Nanobody variants against a phage head closure protein

The target is a phage head closure protein, or possibly one domain of it, and the binder is a nanobody.

Target sequence: MMPREVISFQRAETVRSDSGQRVKKWEPVPVLTNIPAERRKRKVSNDVTLNAKEEFIDLSITFWVRYDESITDNLRIIYNGQIYRILDIDRKFHDNSCLITCVKVND

Starting nanobody sequence: QVQLQESGGGLVQPGGSLRLSCAASGFDFIIWDMYWVRQAPEKGLEWVSTIEAFKGSTYYADSVKGRFTVSRDNAKNTLYLQMNSLKPEDAAQYYCAKESLGLQYSEPGYRGQGTQVTVSS

Predicted complex (target, then binder):
């Protein structure tokens, strides 16, 4: 039995601010709220041809979760009250799971 | 400390072009959405353009679409706004802004001091 973390996902909706500005309003995704996840060790890659995302691999966390079709890369993750930006979603068809690589964003 | 320094404003004739720059420091530029906003005298703040982190998707206010191009150079921590076919109604103080995070909203937050764009015949 693997230790479990708990994560939640939010979906962005574009709305207009008081100034008419397009801003992102973040809403919980109910089916992806407080879901079990396994925190995985940071991977080491020999491929250095990756784009700007490679710069954040040392700061990233990878979560293993059960696949759900609602999981898309335009979501963000809430973990321990902190906001994480999704960098990559790697679908694993053999066991219906996915690996989500994300990075904490500080304000 | 988040610091944003706009430059490149000036006086141009109608139909002219300017390129604004925004030098950013004090935060990890690459992971943040960035914005251009403007304010004309006695007017409210008007959103001009957004460029998202990573994929770099761009969005524009209808009034500038087709004439302005936002871009970023993550290696230089610099945001740009190329303004072409300038009109008198584009005259304003232009500000860049860094995304501010909330548990409910992501929106423009910190702004620089701005750079003035004046369009006159």
């Amino acid at each position: 039995m693997m230790p479990r973390e708990v994560i939640s996902f939010q979906r962005a909706e574009t709305v207009r601010s008081d100034s008419g500005q397009r801003v992102k309003k973040w809403e919980p995704v109910p089916v992806l709220t407080n879901i079990p996840a396994e925190r995985r060790k940071r991977k080491v890659s020999n491929d250095v041809t990756l784009n700007a995302k490679e710069e954040f691999i040392d700061l990233s966390i990878t979560f293993w979760v059960r696949y759900d079709e609602s999981i898309t890369d335009n979501l963000r993750i809430i973990y321990n009250g902190q906001i994480y930006r999704i960098l990559d979603i790697d679908r694993k068809f053999h066991d219906n799971s996915c690996l989500i690589t994300c990075v904490k964003v500080n304000d | 400390q988040v610091q944003l320094q706009e430059s490149g404003g000036g006086l141009v004739q109608p139909g002219g072009s300017l390129r604004l720059s925004c030098a950013a420091s004090g935060f990890d530029f690459i992971i943040w959405d960035m914005y251009w906003v403007r304010q004309a005298p006695e007017k409210g703040l008007e959103w001009v353009s957004t460029i998202e982190a990573f994929k770099g998707s761009t969005y524009y206010a209808d009034s500038v679409k087709g004439r302005f191009t936002v871009s970023r150079d993550n290696a230089k921590n610099t945001l740009y706004l190329q303004m072409n076919s300038l009109k008198p109604e584009d005259a304003a103080q232009y500000y860049c802004a860094k995304e501010s995070l909330g548990l409910q909203y992501s929106e423009p937050g910190y702004r620089g001091q701005g750079t003035q764009v004046t369009v006159s015949s």

Numbering is sequential along each chain, with no antibody scheme applied. The site lies mostly on the target's strands, where basic K24, R76 and R85 sit among hydrophobic W26, I83 and L87. A target helix adds F56, and loops add D73 and V105 to D107. The nanobody's binding loops CDR1 and CDR2 meet target F56 and R85, while CDR3 pairs its backbone with target K24 and W26.

None of these nanobodies has been made or assayed; structures and binding effects alike are predictions. Each step mutates the parent sequence, meaning the best design so far, and only improvements are carried forward.

Step 1. The I31→V variant is predicted to bind more weakly than the parent sequence. In CDR1, I31 rests against target F56 and hydrogen-bonds through its backbone to target R85. Valine is one carbon shorter and may fill this space less well, though the variant cannot be placed reliably on the target.

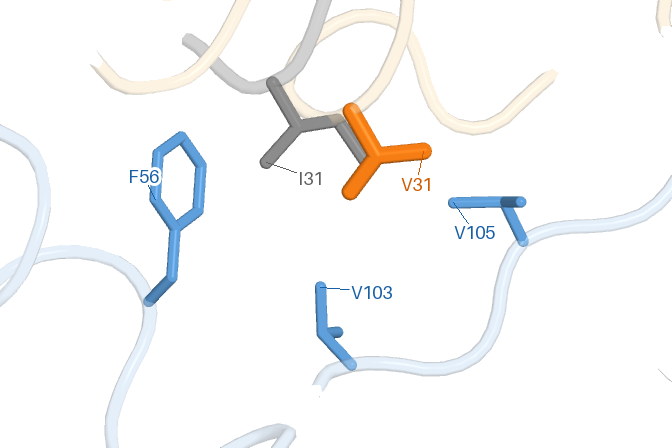
I31→V beside target F56, V103 and V105, with the old side chain gray, the new one orange and target residues blue. Here and below, any dashes link polar atoms that lie close in one sampled model; only those that persist from model to model count as bonds in the text.

Step 2. With I30→K and Y35→H, the nanobody is expected to bind less tightly. Its I30 lies against target F56, whereas Y35 has no lasting target contact. Putting a charge at a hydrophobic contact is a plausible cost, but the bound arrangement is uncertain and either mutation could be responsible.

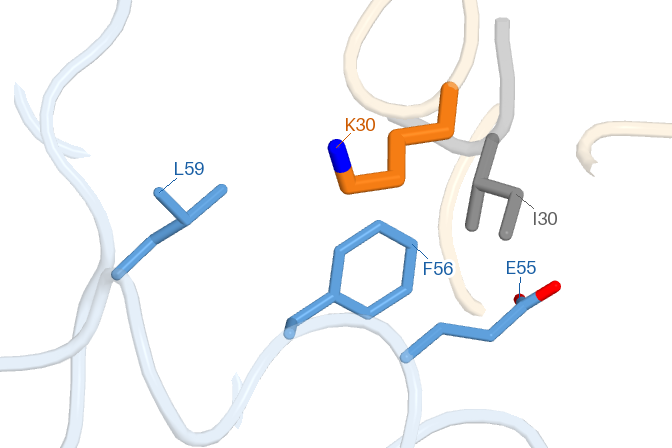
I30→K near target E55, F56 and L59.

Step 3. Relative to the parent sequence, D33→E with S100→G gives a poorer predicted binder. The nanobody's D33 forms salt bridges with target K24 and R85, and S100 grazes target D107. No dependable complex emerges. Glutamate may carry the same charge too far out, or glycine may loosen CDR3.

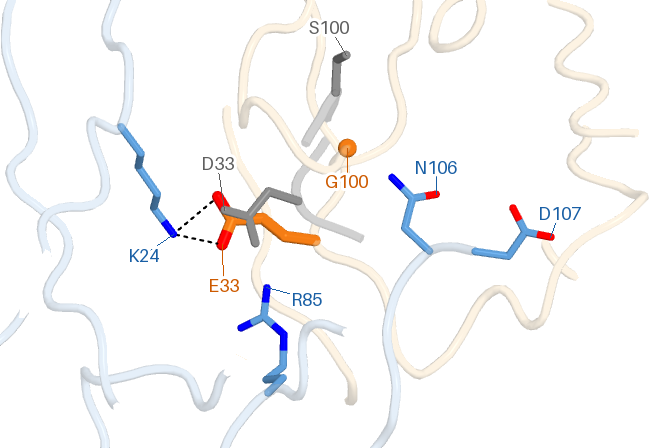
D33→E and S100→G with target K24, R85, N106 and D107.

Step 4. For the variant carrying Q104→D and S106→A, computed binding is weaker. These CDR3 positions pair backbone to backbone with target W26 and K24, respectively, and S106 also hydrogen-bonds to W26. Alanine lacks the hydroxyl and aspartate tends to disfavor strands, so either might unsettle the pairing, although the variant's placement is unresolved.

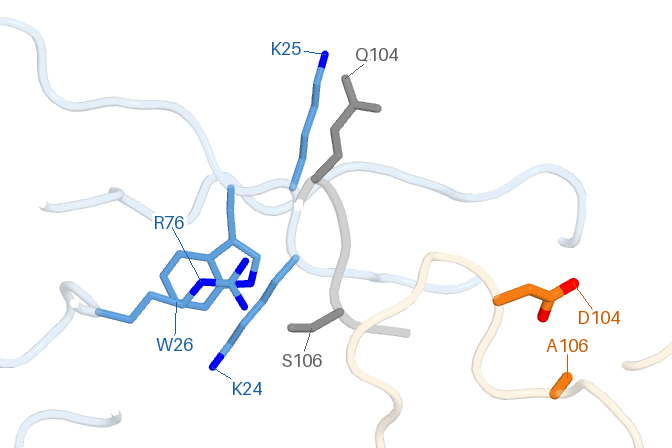
Q104→D and S106→A overlaid on the parent's pose, with target K24, K25, W26 and R76.

Step 5. With F54→T and S106→M, binding is expected to be looser. In CDR2, F54 nestles against target F56, R85 and L87, a surface that threonine would probably cover poorly. Methionine meanwhile replaces a small polar side chain with a long nonpolar one. The model is uncertain, and the effects cannot be separated.

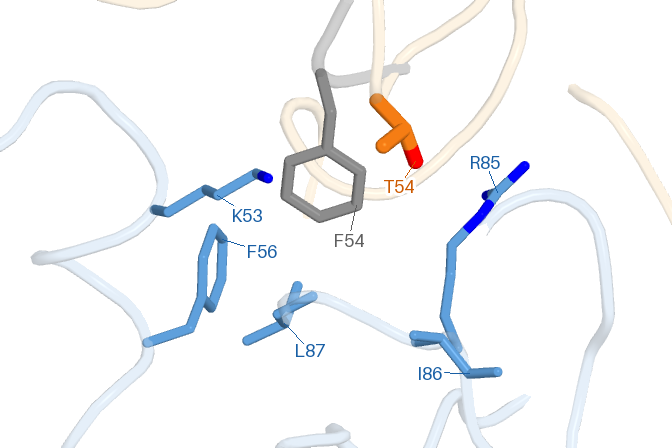
F54→T overlaid on the parent's pose, near target F56, R85 and L87.

Step 6. On its own, S106→Y makes the nanobody a poorer predicted binder. Serine fits closely beside target K24 and W26, where an aromatic ring may crowd the paired backbones. This is an inference from the parent's structure, since the variant has no trustworthy one.

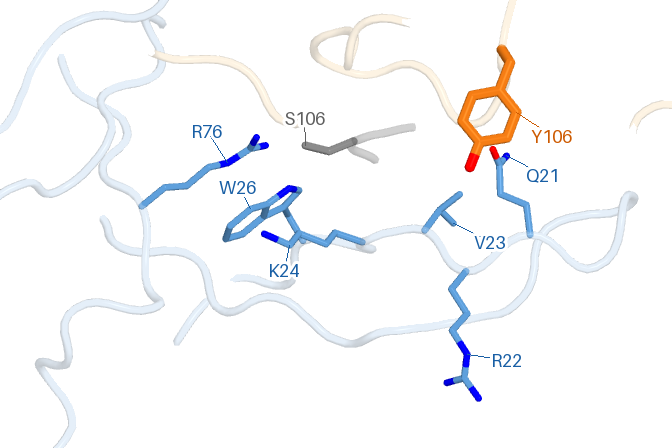
S106→Y overlaid on the parent's pose, near target K24, W26 and R76.

Step 7. The variant with D28→S and I30→T has weaker modelled binding. Both original residues touch target F56, and smaller replacements may leave that ring less covered, though no clear binding geometry confirms it. The starting design remains the parent sequence.

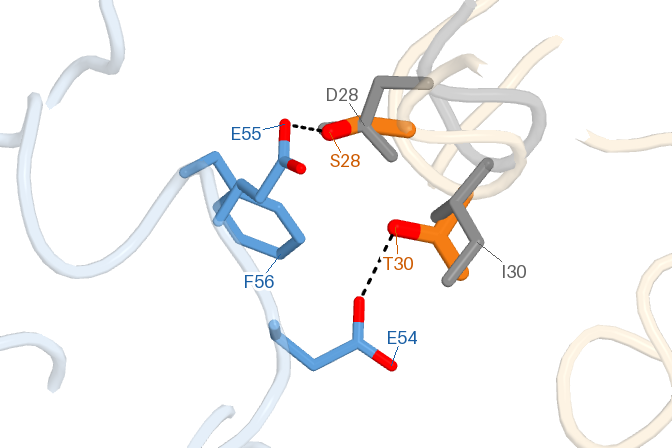
D28→S and I30→T beside target E54, E55 and F56.

Step 8. With I31→L and F54→L, the nanobody is expected to bind more tightly, and both mutations are kept. L31 retains the contacts with target F56 and R85 and also reaches target V103 and V105. L54 stays against target R85 and L87 but leaves F56, and some other contacts lapse, including the bridge from nanobody D33 to target R85. Wider hydrophobic packing at position 31 may outweigh these losses, but neither mutation is tested alone.

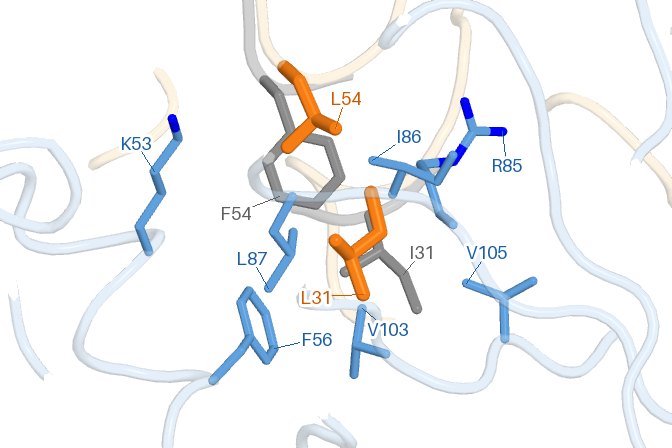
I31→L and F54→L among target F56, R85, L87, V103 and V105.

Step 9. Together, T50→Y and L54→W make a better predicted binder, which becomes the parent sequence. Where T50 only brushes target R22, Y50 leans on target K24. W54 spreads across target K53, F56, I57 and L87 and hydrogen-bonds to the L87 backbone. Tryptophan offers a broad ring and an NH donor, which seem to suit this patch, although tyrosine may contribute too.

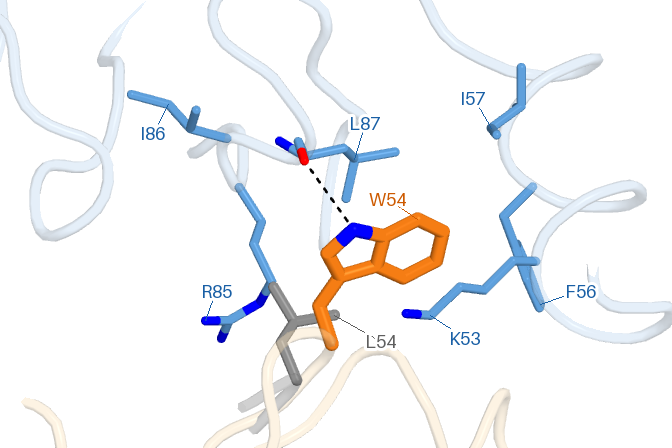
L54→W with target K53, F56, I57 and L87.

Step 10. For the variant with D33→E and K98→N, predicted binding is far weaker. In this parent, D33 bridges target K24 and, once again, R85, while K98 pairs with target D107. Asparagine removes a complementary charge, and glutamate may misplace one. The variant has no reliable placement, and D33→E again comes with a partner, so its own cost is unknown.

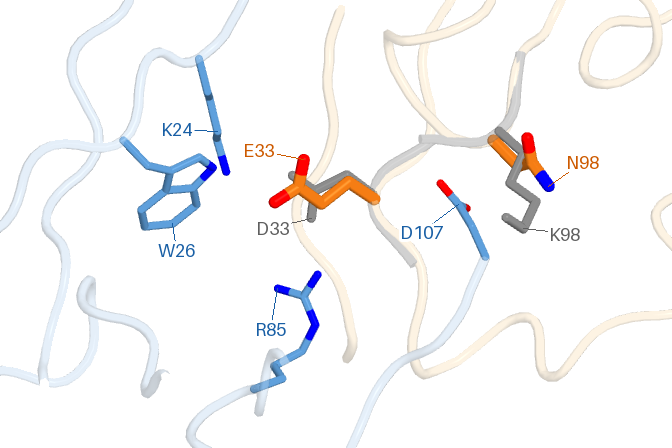
D33→E and K98→N overlaid on the parent's pose, with target K24, W26, R85 and D107.

Step 11. With W54→L and E99→R, binding is expected to be much less tight. Leucine gives up the ring and its hydrogen bond to target L87. E99 forms a salt bridge with target R85, so arginine there would probably turn attraction into repulsion. No convincing complex is available to check either explanation.

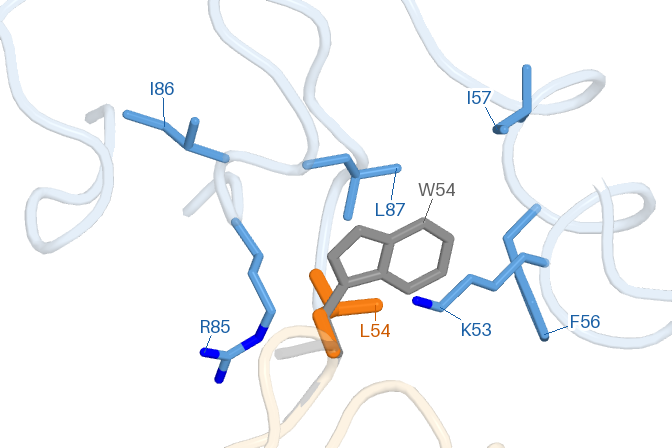
W54→L overlaid on the parent's pose, near target K53, F56, I57 and L87.

Step 12. Relative to the parent sequence, W54→F gives a poorer predicted binder. Phenylalanine touches target K53, R85 and L87 but loses F56, I57 and the hydrogen bond to the L87 backbone. Nanobody I30 also parts from target K53. This single mutation isolates position 54 and suggests that an aromatic ring alone does not replace tryptophan's reach and donor.

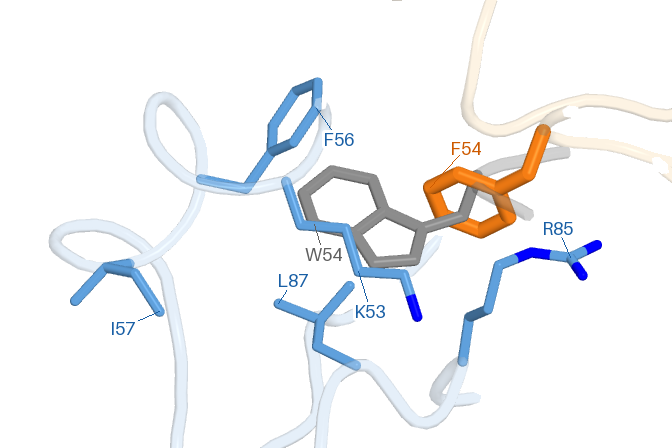
W54→F among target K53, F56, I57, R85 and L87.

Step 13. The E107→G variant has stronger computed binding and becomes the parent sequence. In CDR3, E107 lies against target V23, which glycine scarcely reaches, and nanobody Y105 and S106 lose packing on target V23 and K24. The contacts do not explain the gain. Removing a charge beside a hydrophobic residue, or easing backbone strain, might help.

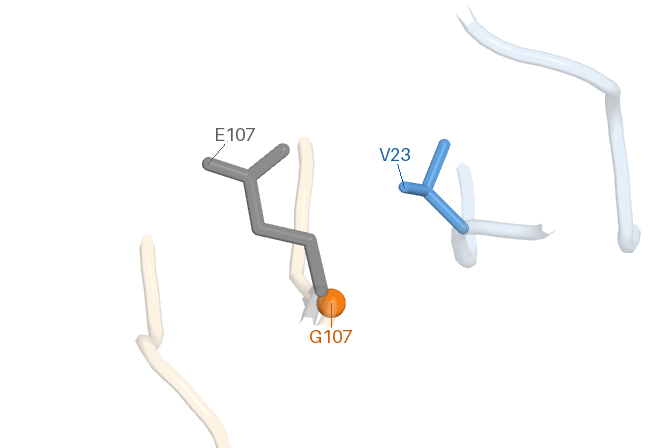
E107→G beside target V23.

Step 14. With W54→F, now in the G107 background, the nanobody is expected to bind less tightly. Packing on target F56 and I57 again disappears, as do hydrogen bonds to target K53 and L87. Seeing the same result in another background strengthens the case for tryptophan, which stays.

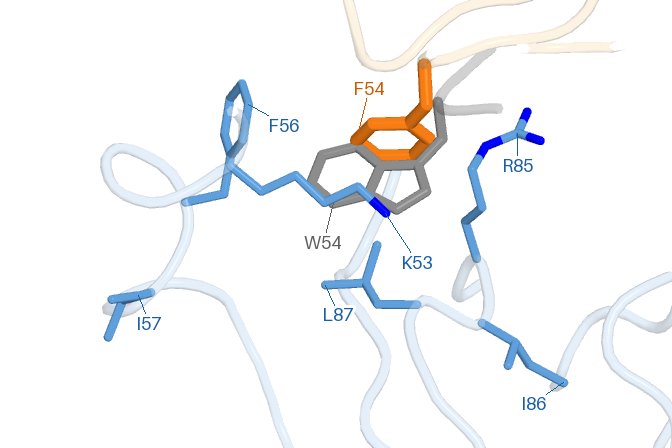
W54→F with target K53, F56, I57 and R85 to L87.

Step 15. Combining W32→R and E52→Y makes a far poorer predicted binder. W32 covers target V105, N106 and D107; arginine trades that packing for a hydrogen bond to the N106 backbone and a salt bridge with D107. Y52 loses glutamate's salt bridge to target K24 and only skims the surface, and the nanobody shifts on the target. The new polar contacts apparently cannot repay what the pair removes.

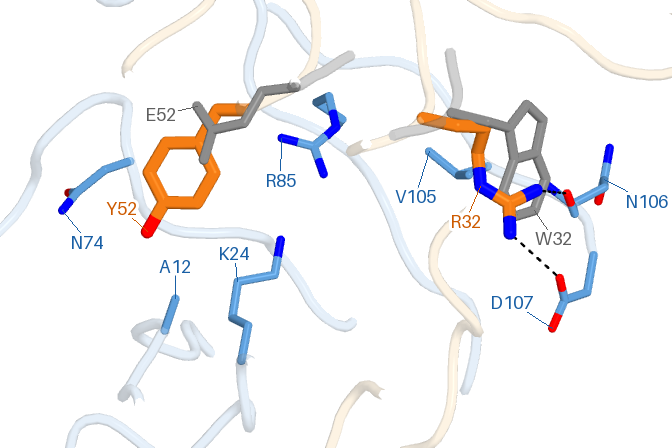
W32→R and E52→Y with target K24, N74, V105, N106 and D107.

Step 16. For the variant with W32→Q and W54→Q, modelled binding is far weaker. The tryptophans cover separate patches, around target V105 and around target F56 and L87. Glutamine can hydrogen-bond but has little nonpolar surface, so lost packing is the likely cause, though the variant's position is poorly defined.

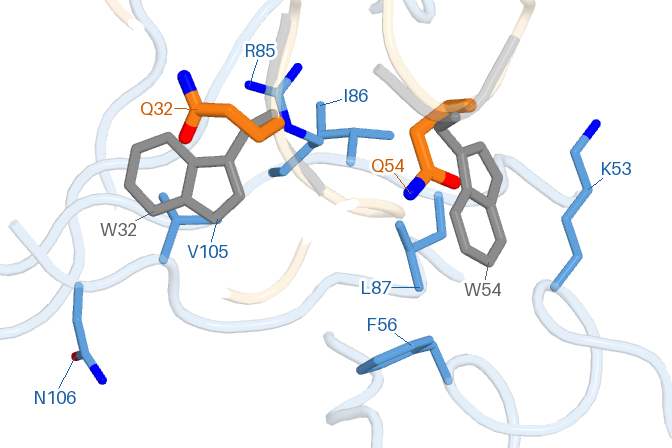
W32→Q and W54→Q overlaid on the parent's pose, near target F56, L87, V105 and N106.

Step 17. With S106→N and P108→T, binding is expected to be much looser. Nanobody N106 keeps serine's bonds to target K24 and W26 and adds a bond to target R76, while position 108 remains marginal. Elsewhere some contacts form, but nanobody L103 loses target Q10 and I83, and W54 loses target I57. A change that looks harmless locally may therefore disturb the fit farther away.

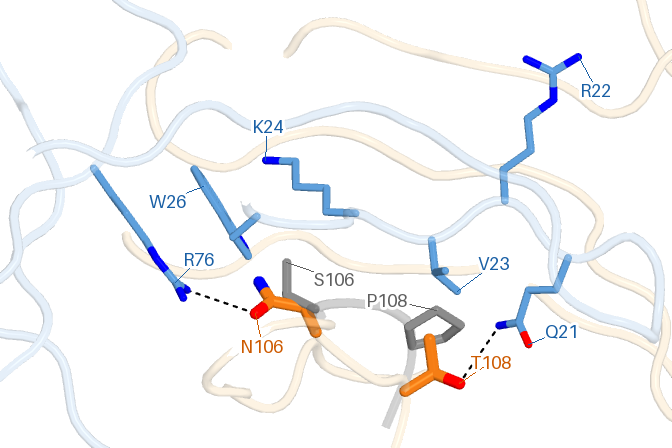
S106→N and P108→T with target Q21, K24, W26 and R76.

Step 18. Relative to the parent sequence, Y50→T with G102→S makes a better predicted binder, and both are kept. T50 gives up the contact with target K24, and S102 preserves glycine's backbone hydrogen bond to target R76. Nearby, nanobody S100 gains a hydrogen bond to target D107, and L103 reaches target I78. Serine may steady CDR3, but the credit cannot be assigned to either mutation.

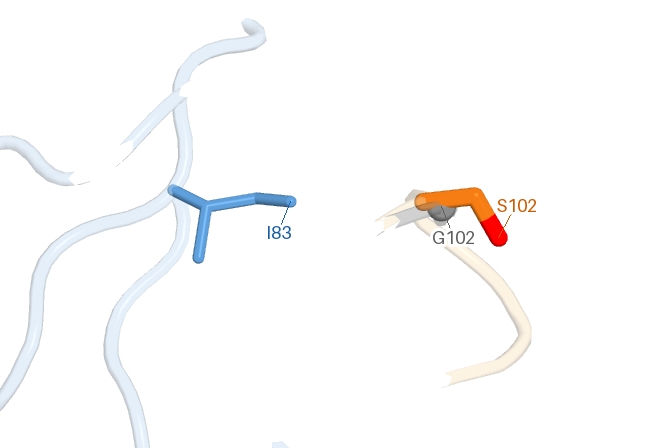
G102→S near target I83.

Step 19. The Q104→Y variant has predicted binding on par with the parent sequence, which is retained. Either residue pairs with target W26 through the backbone, which probably explains why this side-chain exchange matters little.

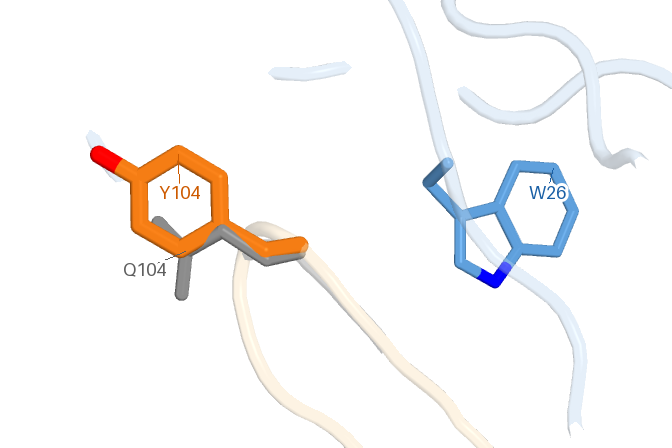
Q104→Y beside target W26.

The best design overall comes from step 18. It carries I31→L, F54→W, G102→S and E107→G, and is predicted to bind far more strongly than the start.

Final nanobody sequence: QVQLQESGGGLVQPGGSLRLSCAASGFDFILWDMYWVRQAPEKGLEWVSTIEAWKGSTYYADSVKGRFTVSRDNAKNTLYLQMNSLKPEDAAQYYCAKESLSLQYSGPGYRGQGTQVTVSS

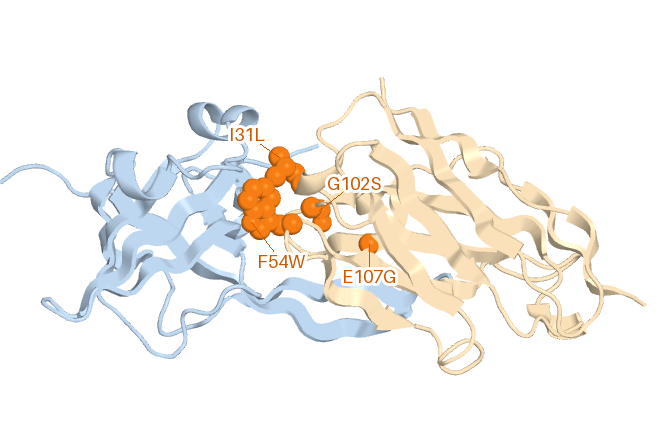
The final complex, with the target pale blue, the nanobody pale orange and side chains that differ from the start as orange spheres.

The predictions favor broad hydrophobic cover of target F56, L87 and V105. Tryptophan at nanobody position 54 has the most direct support, accompanied by I30, L31 and W32. The favored designs also match the target's charges: nanobody D33, E52 and E99 face target K24 and R85, while nanobody K55 and K98 face target D73 and D107. Evidence for these charges comes only from modelled contacts and paired mutations.

In CDR3, the predictions favor backbone pairing with target K24 and W26, with a small serine at nanobody position 106 and glycine at 107. Nanobody L101 and L103 cover target I83, with serine between them, and position 104 accepts glutamine or tyrosine. The changes to avoid are bulk at 106, valine at 31 and phenylalanine in place of W54 and, on the evidence of paired mutations, polar replacements at the hydrophobic contacts or disruption of the salt bridges.